User: The target is an ester cyclase: MSTANNKRLMKRFVEFINTSSEVLSKELIATEAKFFVPGQKEPLEGPTGYLNIINMMRSGFSDIQWELEDMVAEDNQIAARFTMRGTHDGLFFNVPATFRTIEVKAVNFYKFYNDQIIEEFGQPDLLNLLQQIGALPSMN

The starting nanobody, numbered sequentially along its chain, is: QVQLQESGGGLVQAGGSLRLSCAASGSISRFPQMGWYRQAPGKQREFVAISKDGKNYYAGSVKGRFTISRDNAKNTVYLQMNSLEPEDTAVYYCNVRLGGQPYWGQGTQVTVSA

Structure prediction before any mutation:
């Protein structure tokens, strides 16, 4: 097991989330994996759980794409920075489509076991997202 | 494949009423969300009304005047538009979503004269 291998798996994971590939989800995500998302007490689980996270985002932003900006690896963990870009074309957190575009940062932590992701703690900048779609006042 | 066919647009005087219909074909009975958006000349497309998971959502500018409803047996969503104002003049678009993927109708013109 190496941090270099985990970094390679992260690049494959970016392909998975940008394509919503069911095949890649089963390859890259452990059946028992736990995904902790803001606003939910209980984690989502396994490949289906992660596909549901992606589908929630696409329900508001059908064209959303994640760009991996940077990552730091140690032991079985990676901290990764993302930029998310998309068009608000659907209902998201009860905010109807505004057709504004977003460019929003996220920082996520991942744990790996046996060449699969077993855990993610995700922190997208939801404040900035809601400001960009006009649901909250701008800080500028 | 999802196909949407809109109807019911037209010209009406201020204070009048119109009823828009959108018939969906394909797997629409599996969609939890159907709705209406509009685009006036020179403006961005905007939300009008959505029916999702047994709840109805309305833009503030149409609340109390417009009513969204569904006939699931016909795979059809309706927009009853009462007390129409010239500011309601727009192309009205039907929208449904399947697995996060939006599908749009071709639009129906509504023109409200003073």
């Amino acid at each position: 097991m190496s941090t270099a291998n985990n970094k390679r798996l992260m690049k494959r994971f970016v392909e998975f989330i940008n394509t919503s590939s069911e095949v890649l989800s089963k390859e890259l995500i452990a059946t028992e994996a736990k995904f902790f998302v803001p606003g939910q007490k209980e984690p989502l689980e396994g490949p289906t759980g992660y596909l549901n996270i992606i589908n929630m985002m696409r329900s508001g932003f059908s064209d959303i794409q994640w760009e991996l900006e940077d990552m730091v690896a140690e032991d079985n963990q990676i901290a990764a920075r993302f930029t998310m870009r998309g068009t608000h074309d659907g209902l998201f957190f009860n905010v109807p489509a505004t057709f504004r575009t977003i460019e929003v940062k996220a920082v996520n932590f991942y744990k790996f076991y046996n060449d699969q992701i077993i855990e993610e703690f995700g922190q997208p900048d939801l404040l900035n997202l809601l400001q960009q779609i006009g649901a909250l006042p701008s800080m500028n | 494949q999802v196909q949407l066919q809109e109807s019911g647009g037209g010209l009406v005087q201020a204070g009048g009423s119109l009823r828009l219909s959108c018939a969906a074909s394909g797997s629409i009975s599996r969609f939890p969300q159907m709705g209406w958006y509009r685009q006036a000349p020179g403006k961005q497309r905007e939300f009008v009304a959505i029916s999702k998971d047994g709840k109805n959502y309305y833009a503030g500018s149409v609340k109390g005047r417009f009513t969204i409803s569904r006939d699931n047996a016909k795979n059809t969503v309706y927009l009853q538009m009462n007390s129409l104002e010239p500011e309601d003049t727009a192309v009205y678009y039907c929208n449904v979503r399947l697995g996060g993927q939006p599908y749009w109708g071709q639009g129906t013109q509504v023109t409200v004269s003073a």

Advisor: All structures and binding outcomes here are computational estimates, and none has been measured.

User: What does Arg97Lys + Pro102Gly do in the binder's CDR3? Arg97 hydrogen-bonds to the target's backbone at Arg58, Ser59 and Asp89 and forms a salt bridge with Asp89, while Pro102 rests on target Ser62.

Advisor: Predicted binding is sharply reduced, and no reliable pose emerges. Lysine keeps the charge but offers fewer hydrogen-bond donors, and glycine loosens the loop. Either could be responsible.

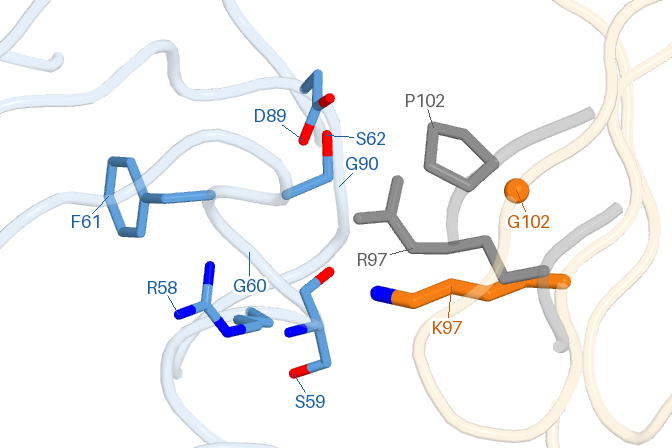
Arg97Lys + Pro102Gly overlaid on the template's pose near target Ser62 and Asp89, with old side chains gray, new ones orange and target residues blue. Dashes in these pictures mark polar contacts in a single prediction; the description keeps to bonds found in a majority of the models.

User: And Lys52Tyr + Arg97Gln? Lys52, in CDR2, lies against target Leu91, and Arg97 pairs with Asp89.

Advisor: This mutant scores far below the template, with no dependable placement. Neutral glutamine cannot form the salt bridge, though the bulky tyrosine may also contribute.

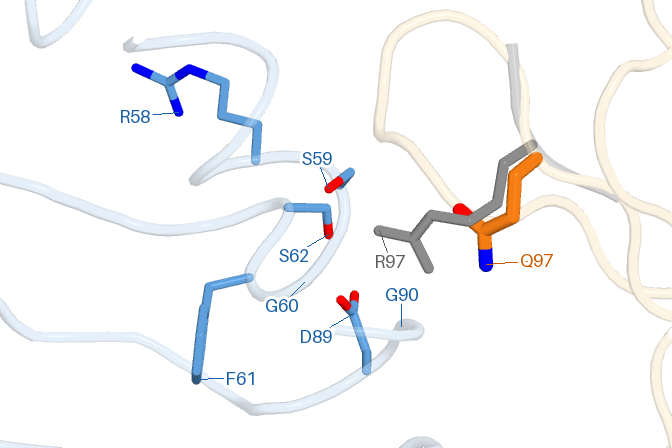
Arg97Gln overlaid on the template's pose near target Arg58, Ser59 and Asp89.

User: What about Arg97Glu + Gly100Arg? Besides the Asp89 partner, this changes a CDR3 glycine that grazes target Arg58, Ser59 and Ser62.

Advisor: It is a much poorer predicted binder, and its pose is uncertain. Like charges may repel at both sites: glutamate near Asp89, and arginine near Arg58.

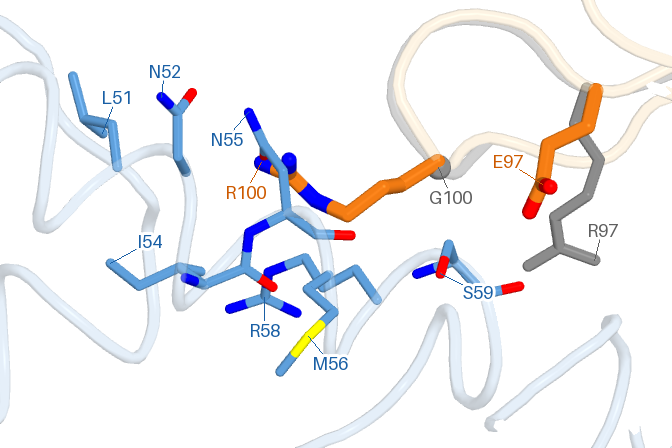
Arg97Glu + Gly100Arg overlaid on the template's pose near target Asn55, Arg58 and Ser59.

User: Ile50Leu + Asp53Gly changes CDR2 residues that have no steady target contact. What happens?

Advisor: Predicted binding is improved, and this becomes the template. Leu50 reaches target Leu91, Gly53 makes no lasting contact, and the binder's Tyr37 loses target Ala97. Leucine's branching may suit that hydrophobic contact, but the edits' effects cannot be separated.

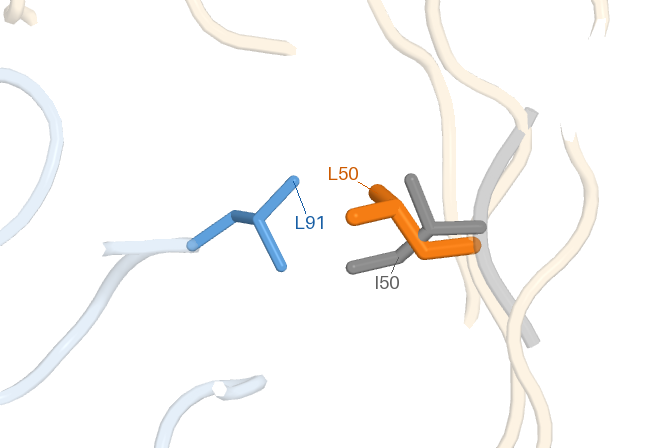
Ile50Leu beside target Leu91.

User: How does Arg30Ser + Pro32Asp fare? Neither CDR1 residue consistently touches the target.

Advisor: It scores above the template and replaces it. The new residues also stay off the target, but neighboring Gln33 now packs against target Leu91 and hydrogen-bonds to the backbone of Ser59 and Leu91. Removing proline may let the loop reposition Gln33, although Ser30 could matter too.

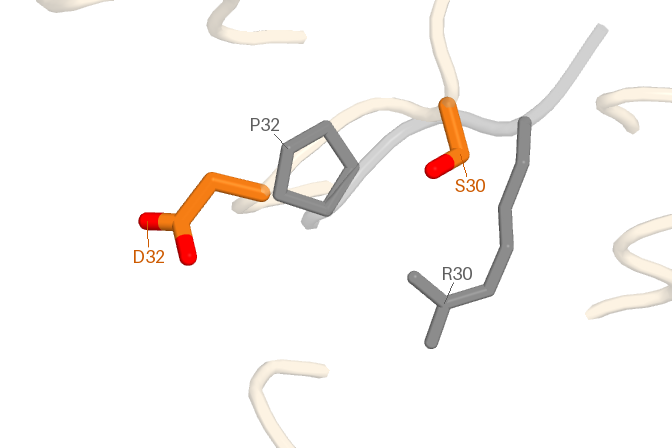
Arg30Ser + Pro32Asp, with no target residue near enough to draw.

User: What of Lys52Ser alone, where the lysine leans on target Leu91?

Advisor: The mutant is a better predicted binder, so Ser52 is carried forward. Serine only brushes Leu91, while the binder's Tyr57 gains contact with target Pro96. Removing a long, charged side chain beside this hydrophobic patch may let CDR2 settle more comfortably.

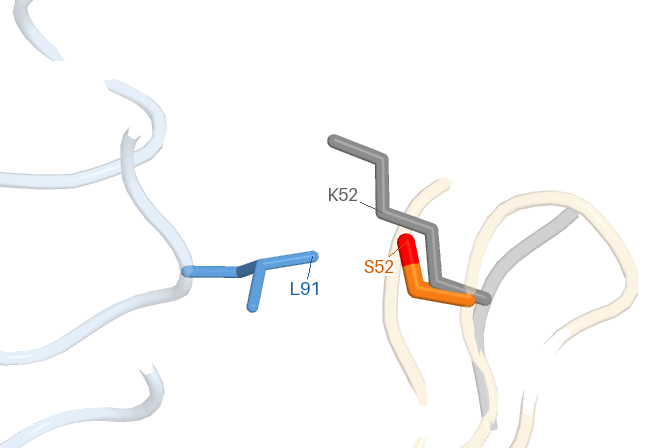
Lys52Ser beside target Leu91.

User: And Asp32Pro + Ser52Gln? Asp32 has no stable contact, and Ser52 skims target Leu91.

Advisor: Predicted binding is reduced. Gln52 packs against Leu91, but Gln33 loses its own packing there and its backbone hydrogen bonds. This supports the idea that proline at 32 holds Gln33 away, though Gln52 might also crowd it.

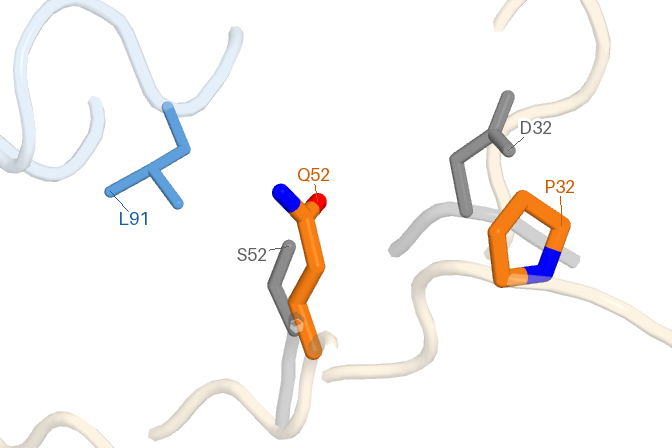
Asp32Pro + Ser52Gln near target Leu91.

User: What about Gln33Phe + Arg97His? Both original residues hydrogen-bond to the target's backbone, sharing Ser59.

Advisor: This scores far below the template and yields no trustworthy pose. Phenylalanine's side chain cannot donate those bonds, and histidine is shorter than arginine and mostly neutral.

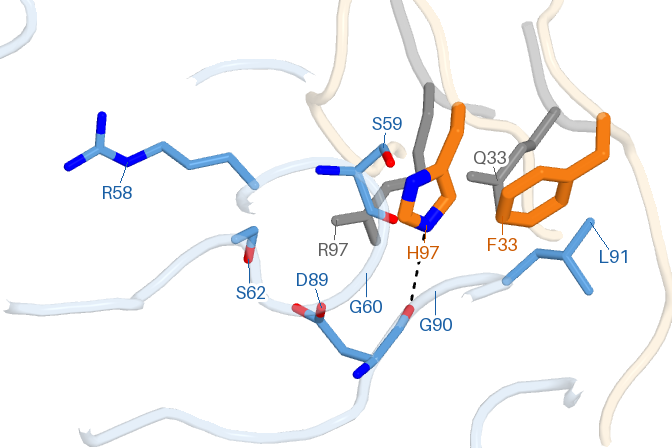
Gln33Phe + Arg97His near target Ser59, Asp89 and Leu91.

User: How about Leu50Ile + Pro102Phe? Leu50 touches target Leu91, and Pro102 touches Ser62.

Advisor: Predicted binding is greatly reduced, leaving the pose unresolved. Earlier designs docked with Ile50, so suspicion falls more on fitting a large ring beside Ser62.

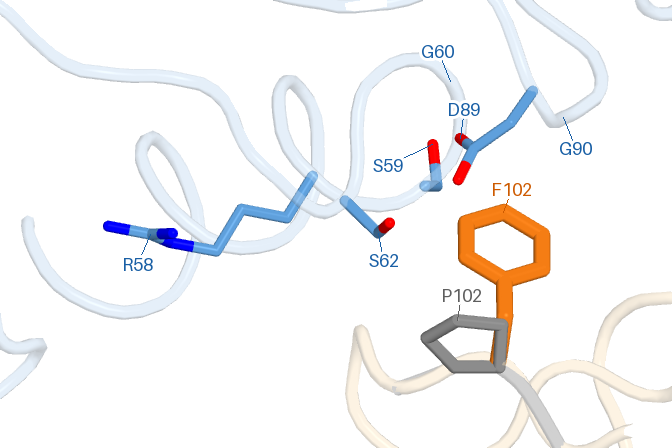
Pro102Phe overlaid on the template's pose near target Ser62.

User: And Tyr57Arg + Pro102Ala? Tyr57, in CDR2, covers target Leu91, Asn94 and Pro96 and hydrogen-bonds to Asn94, while Pro102 sits on Ser62.

Advisor: It is a poorer predicted binder. Arg57 keeps the Leu91 contact and the hydrogen bond, but no longer packs on Asn94 or Pro96, and Ala102 hardly reaches Ser62. Both rings probably offer surface that their replacements lack.

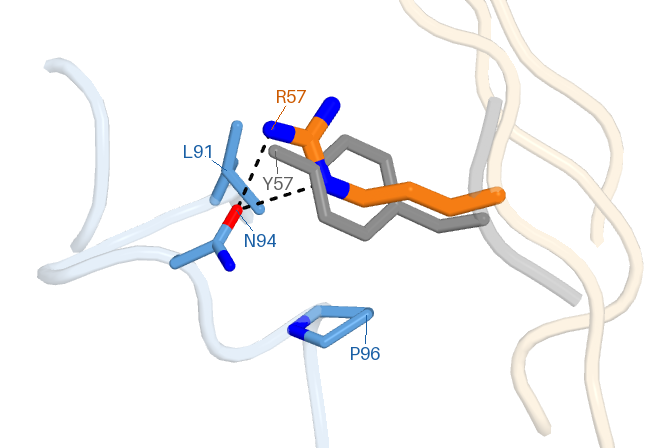
Tyr57Arg beside target Leu91, Asn94 and Pro96.

User: What does Arg97Lys do by itself? In this template, the arginine touches target Gly90 as well as Arg58, Ser59 and Asp89.

Advisor: The mutant scores below the template. Lys97 retains the salt bridge and the backbone bonds to Ser59 and Asp89, but loses the Arg58 bond and the Gly90 contact. Charge seems to be only part of the job, since arginine's broad guanidinium group can bridge more backbone oxygens.

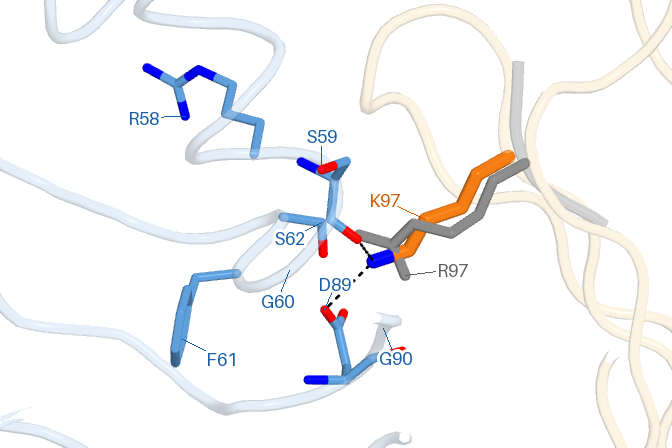
Arg97Lys near target Arg58, Ser59, Asp89 and Gly90.

User: What about Tyr57Phe + Gly100Asp? Tyr57 hydrogen-bonds to target Asn94, and Gly100 lightly touches Asn55, Arg58, Ser59 and Ser62.

Advisor: Predicted binding is strongly reduced. Phe57 still meets Leu91 and Asn94 but loses the hydrogen bond and Pro96. Asp100 packs against Arg58 without forming a salt bridge. The binder's Tyr37 regains target Ala97, while Gln33 loses its bond to Ser59. The missing hydroxyl or a side chain at 100 may shift the whole fit.

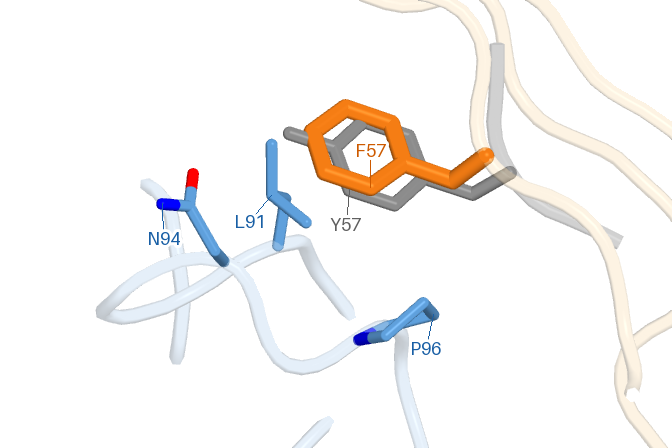
Tyr57Phe beside target Leu91, Asn94 and Pro96.

User: And Ser52Gly + Pro102Tyr? Ser52 is at the edge of target Leu91, and Pro102 is against Ser62.

Advisor: This is a far poorer predicted binder, with no convincing pose. An aromatic ring may again be too bulky at 102, though glycine could also unsettle CDR2.

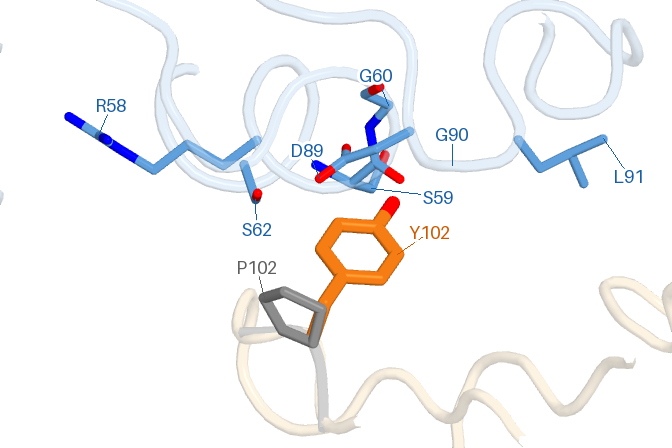
Pro102Tyr overlaid on the template's pose near target Ser62.

User: How does Arg97Asp + Gly99Phe fare? Arg97 pairs with target Asp89, whereas Gly99, also in CDR3, has no regular contact.

Advisor: It scores far below the template, and its placement is unreliable. Aspartate would trade attraction to Asp89 for repulsion, which obscures any effect of Phe99 in the binder.

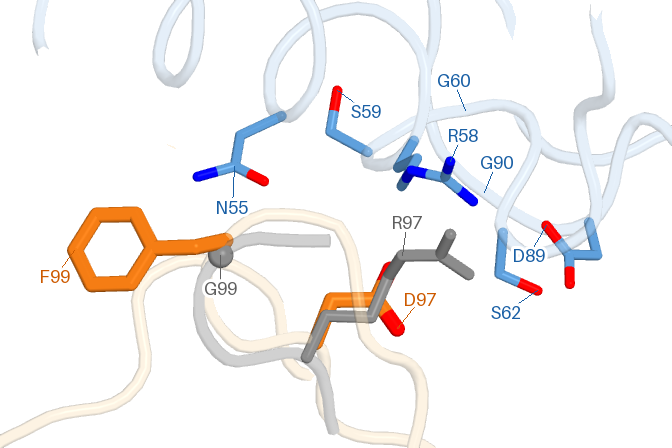
Arg97Asp + Gly99Phe overlaid on the template's pose near target Arg58, Ser59 and Asp89.

User: What about Gln33Met alone? The glutamine lies on target Leu91 and bonds to the backbone there and at Ser59.

Advisor: Predicted binding is drastically reduced, and no clear pose remains. Methionine is similar in size and could pack against leucine, so the missing amide hydrogen bonds are the likely cause.

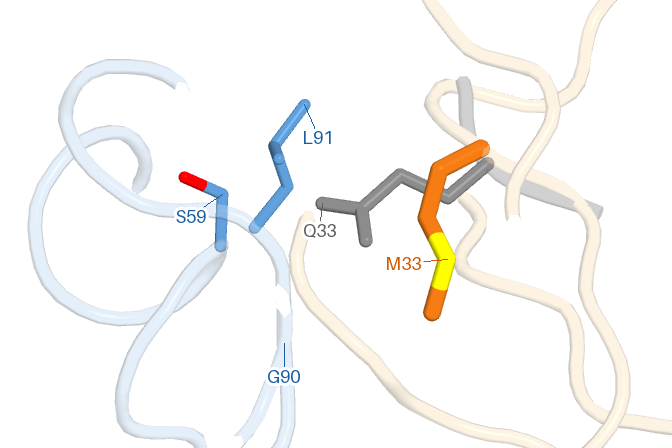
Gln33Met overlaid on the template's pose near target Ser59, Gly90 and Leu91.

User: And Arg97Tyr + Pro102Ile, replacing the residues that meet target Asp89 and Ser62?

Advisor: The mutant is a much poorer predicted binder, without a credible pose. Tyrosine lacks arginine's charge and spread of donors, and isoleucine may reshape the loop.

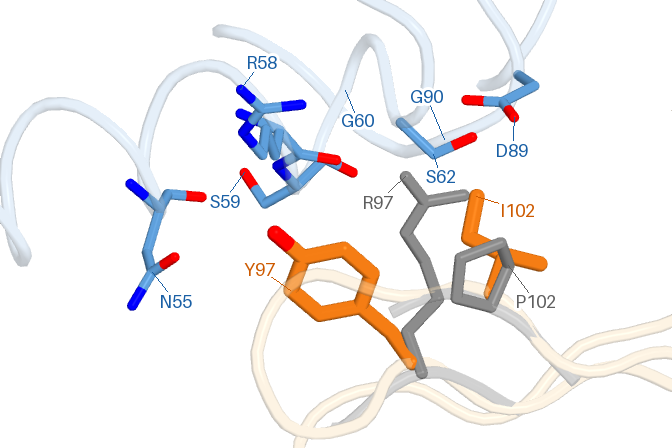
Arg97Tyr + Pro102Ile overlaid on the template's pose near target Ser59, Ser62 and Asp89.

User: What does Leu50Phe + Tyr57Glu do? Both original residues touch target Leu91, and Tyr57 extends to Asn94 and Pro96.

Advisor: It scores far below the template, with its position in doubt. Phenylalanine may crowd Leu91, while glutamate would put a charge against a largely nonpolar patch.

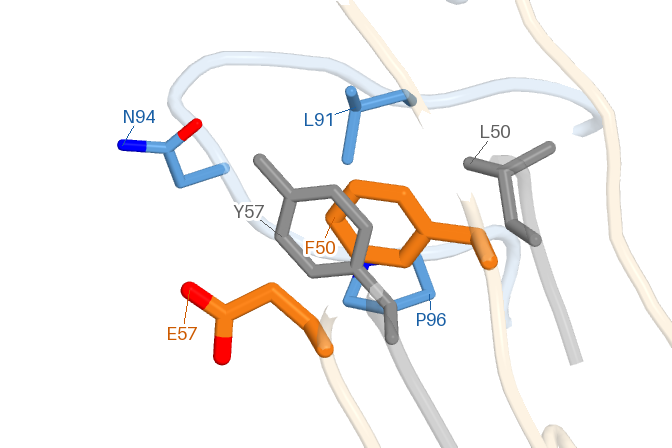
Leu50Phe + Tyr57Glu overlaid on the template's pose near target Leu91, Asn94 and Pro96.

User: Which design is best overall?

Advisor: The template carrying Arg30Ser + Pro32Asp + Ile50Leu + Lys52Ser + Asp53Gly is a far better predicted binder than the start, with a confidently modelled interface. Its sequence is: QVQLQESGGGLVQAGGSLRLSCAASGSISSFDQMGWYRQAPGKQREFVALSSGGKNYYAGSVKGRFTISRDNAKNTVYLQMNSLEPEDTAVYYCNVRLGGQPYWGQGTQVTVSA

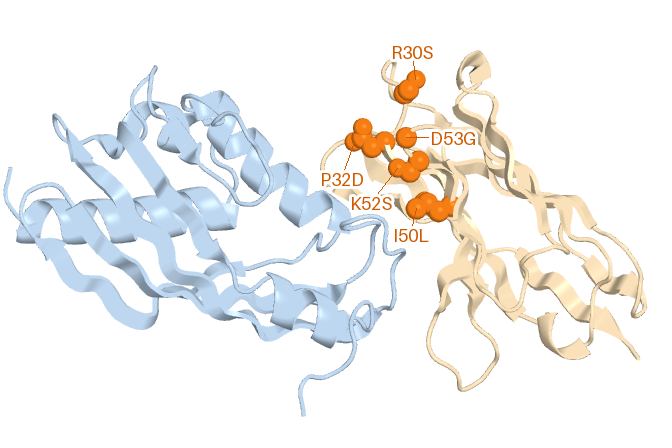
The final complex, with the target pale blue, the binder pale orange and side chains that differ from the start as orange spheres.

User: So what does this target want from a binder?

Advisor: The predictions favor hydrogen-bond donors aimed at its exposed backbone: arginine at binder position 97, which also pairs with target Asp89, and glutamine at 33, reaching Ser59 and Leu91. Single edits support both choices, and also favor serine over lysine at 52.

Paired edits suggest leucine at 50 against target Leu91, tyrosine at 57 across Leu91, Asn94 and Pro96, and compact proline at 102 on Ser62. The binder's framework completes the interface, with Tyr37, Arg45 and Trp104 on target Phe99 and Phe47 on Pro96, though these positions are never varied.

The predictions argue against replacing Arg97, even with lysine, or making position 33 nonpolar. More tentatively, they disfavor proline at 32, charged residues at 57 or 100, and bulky side chains at 102.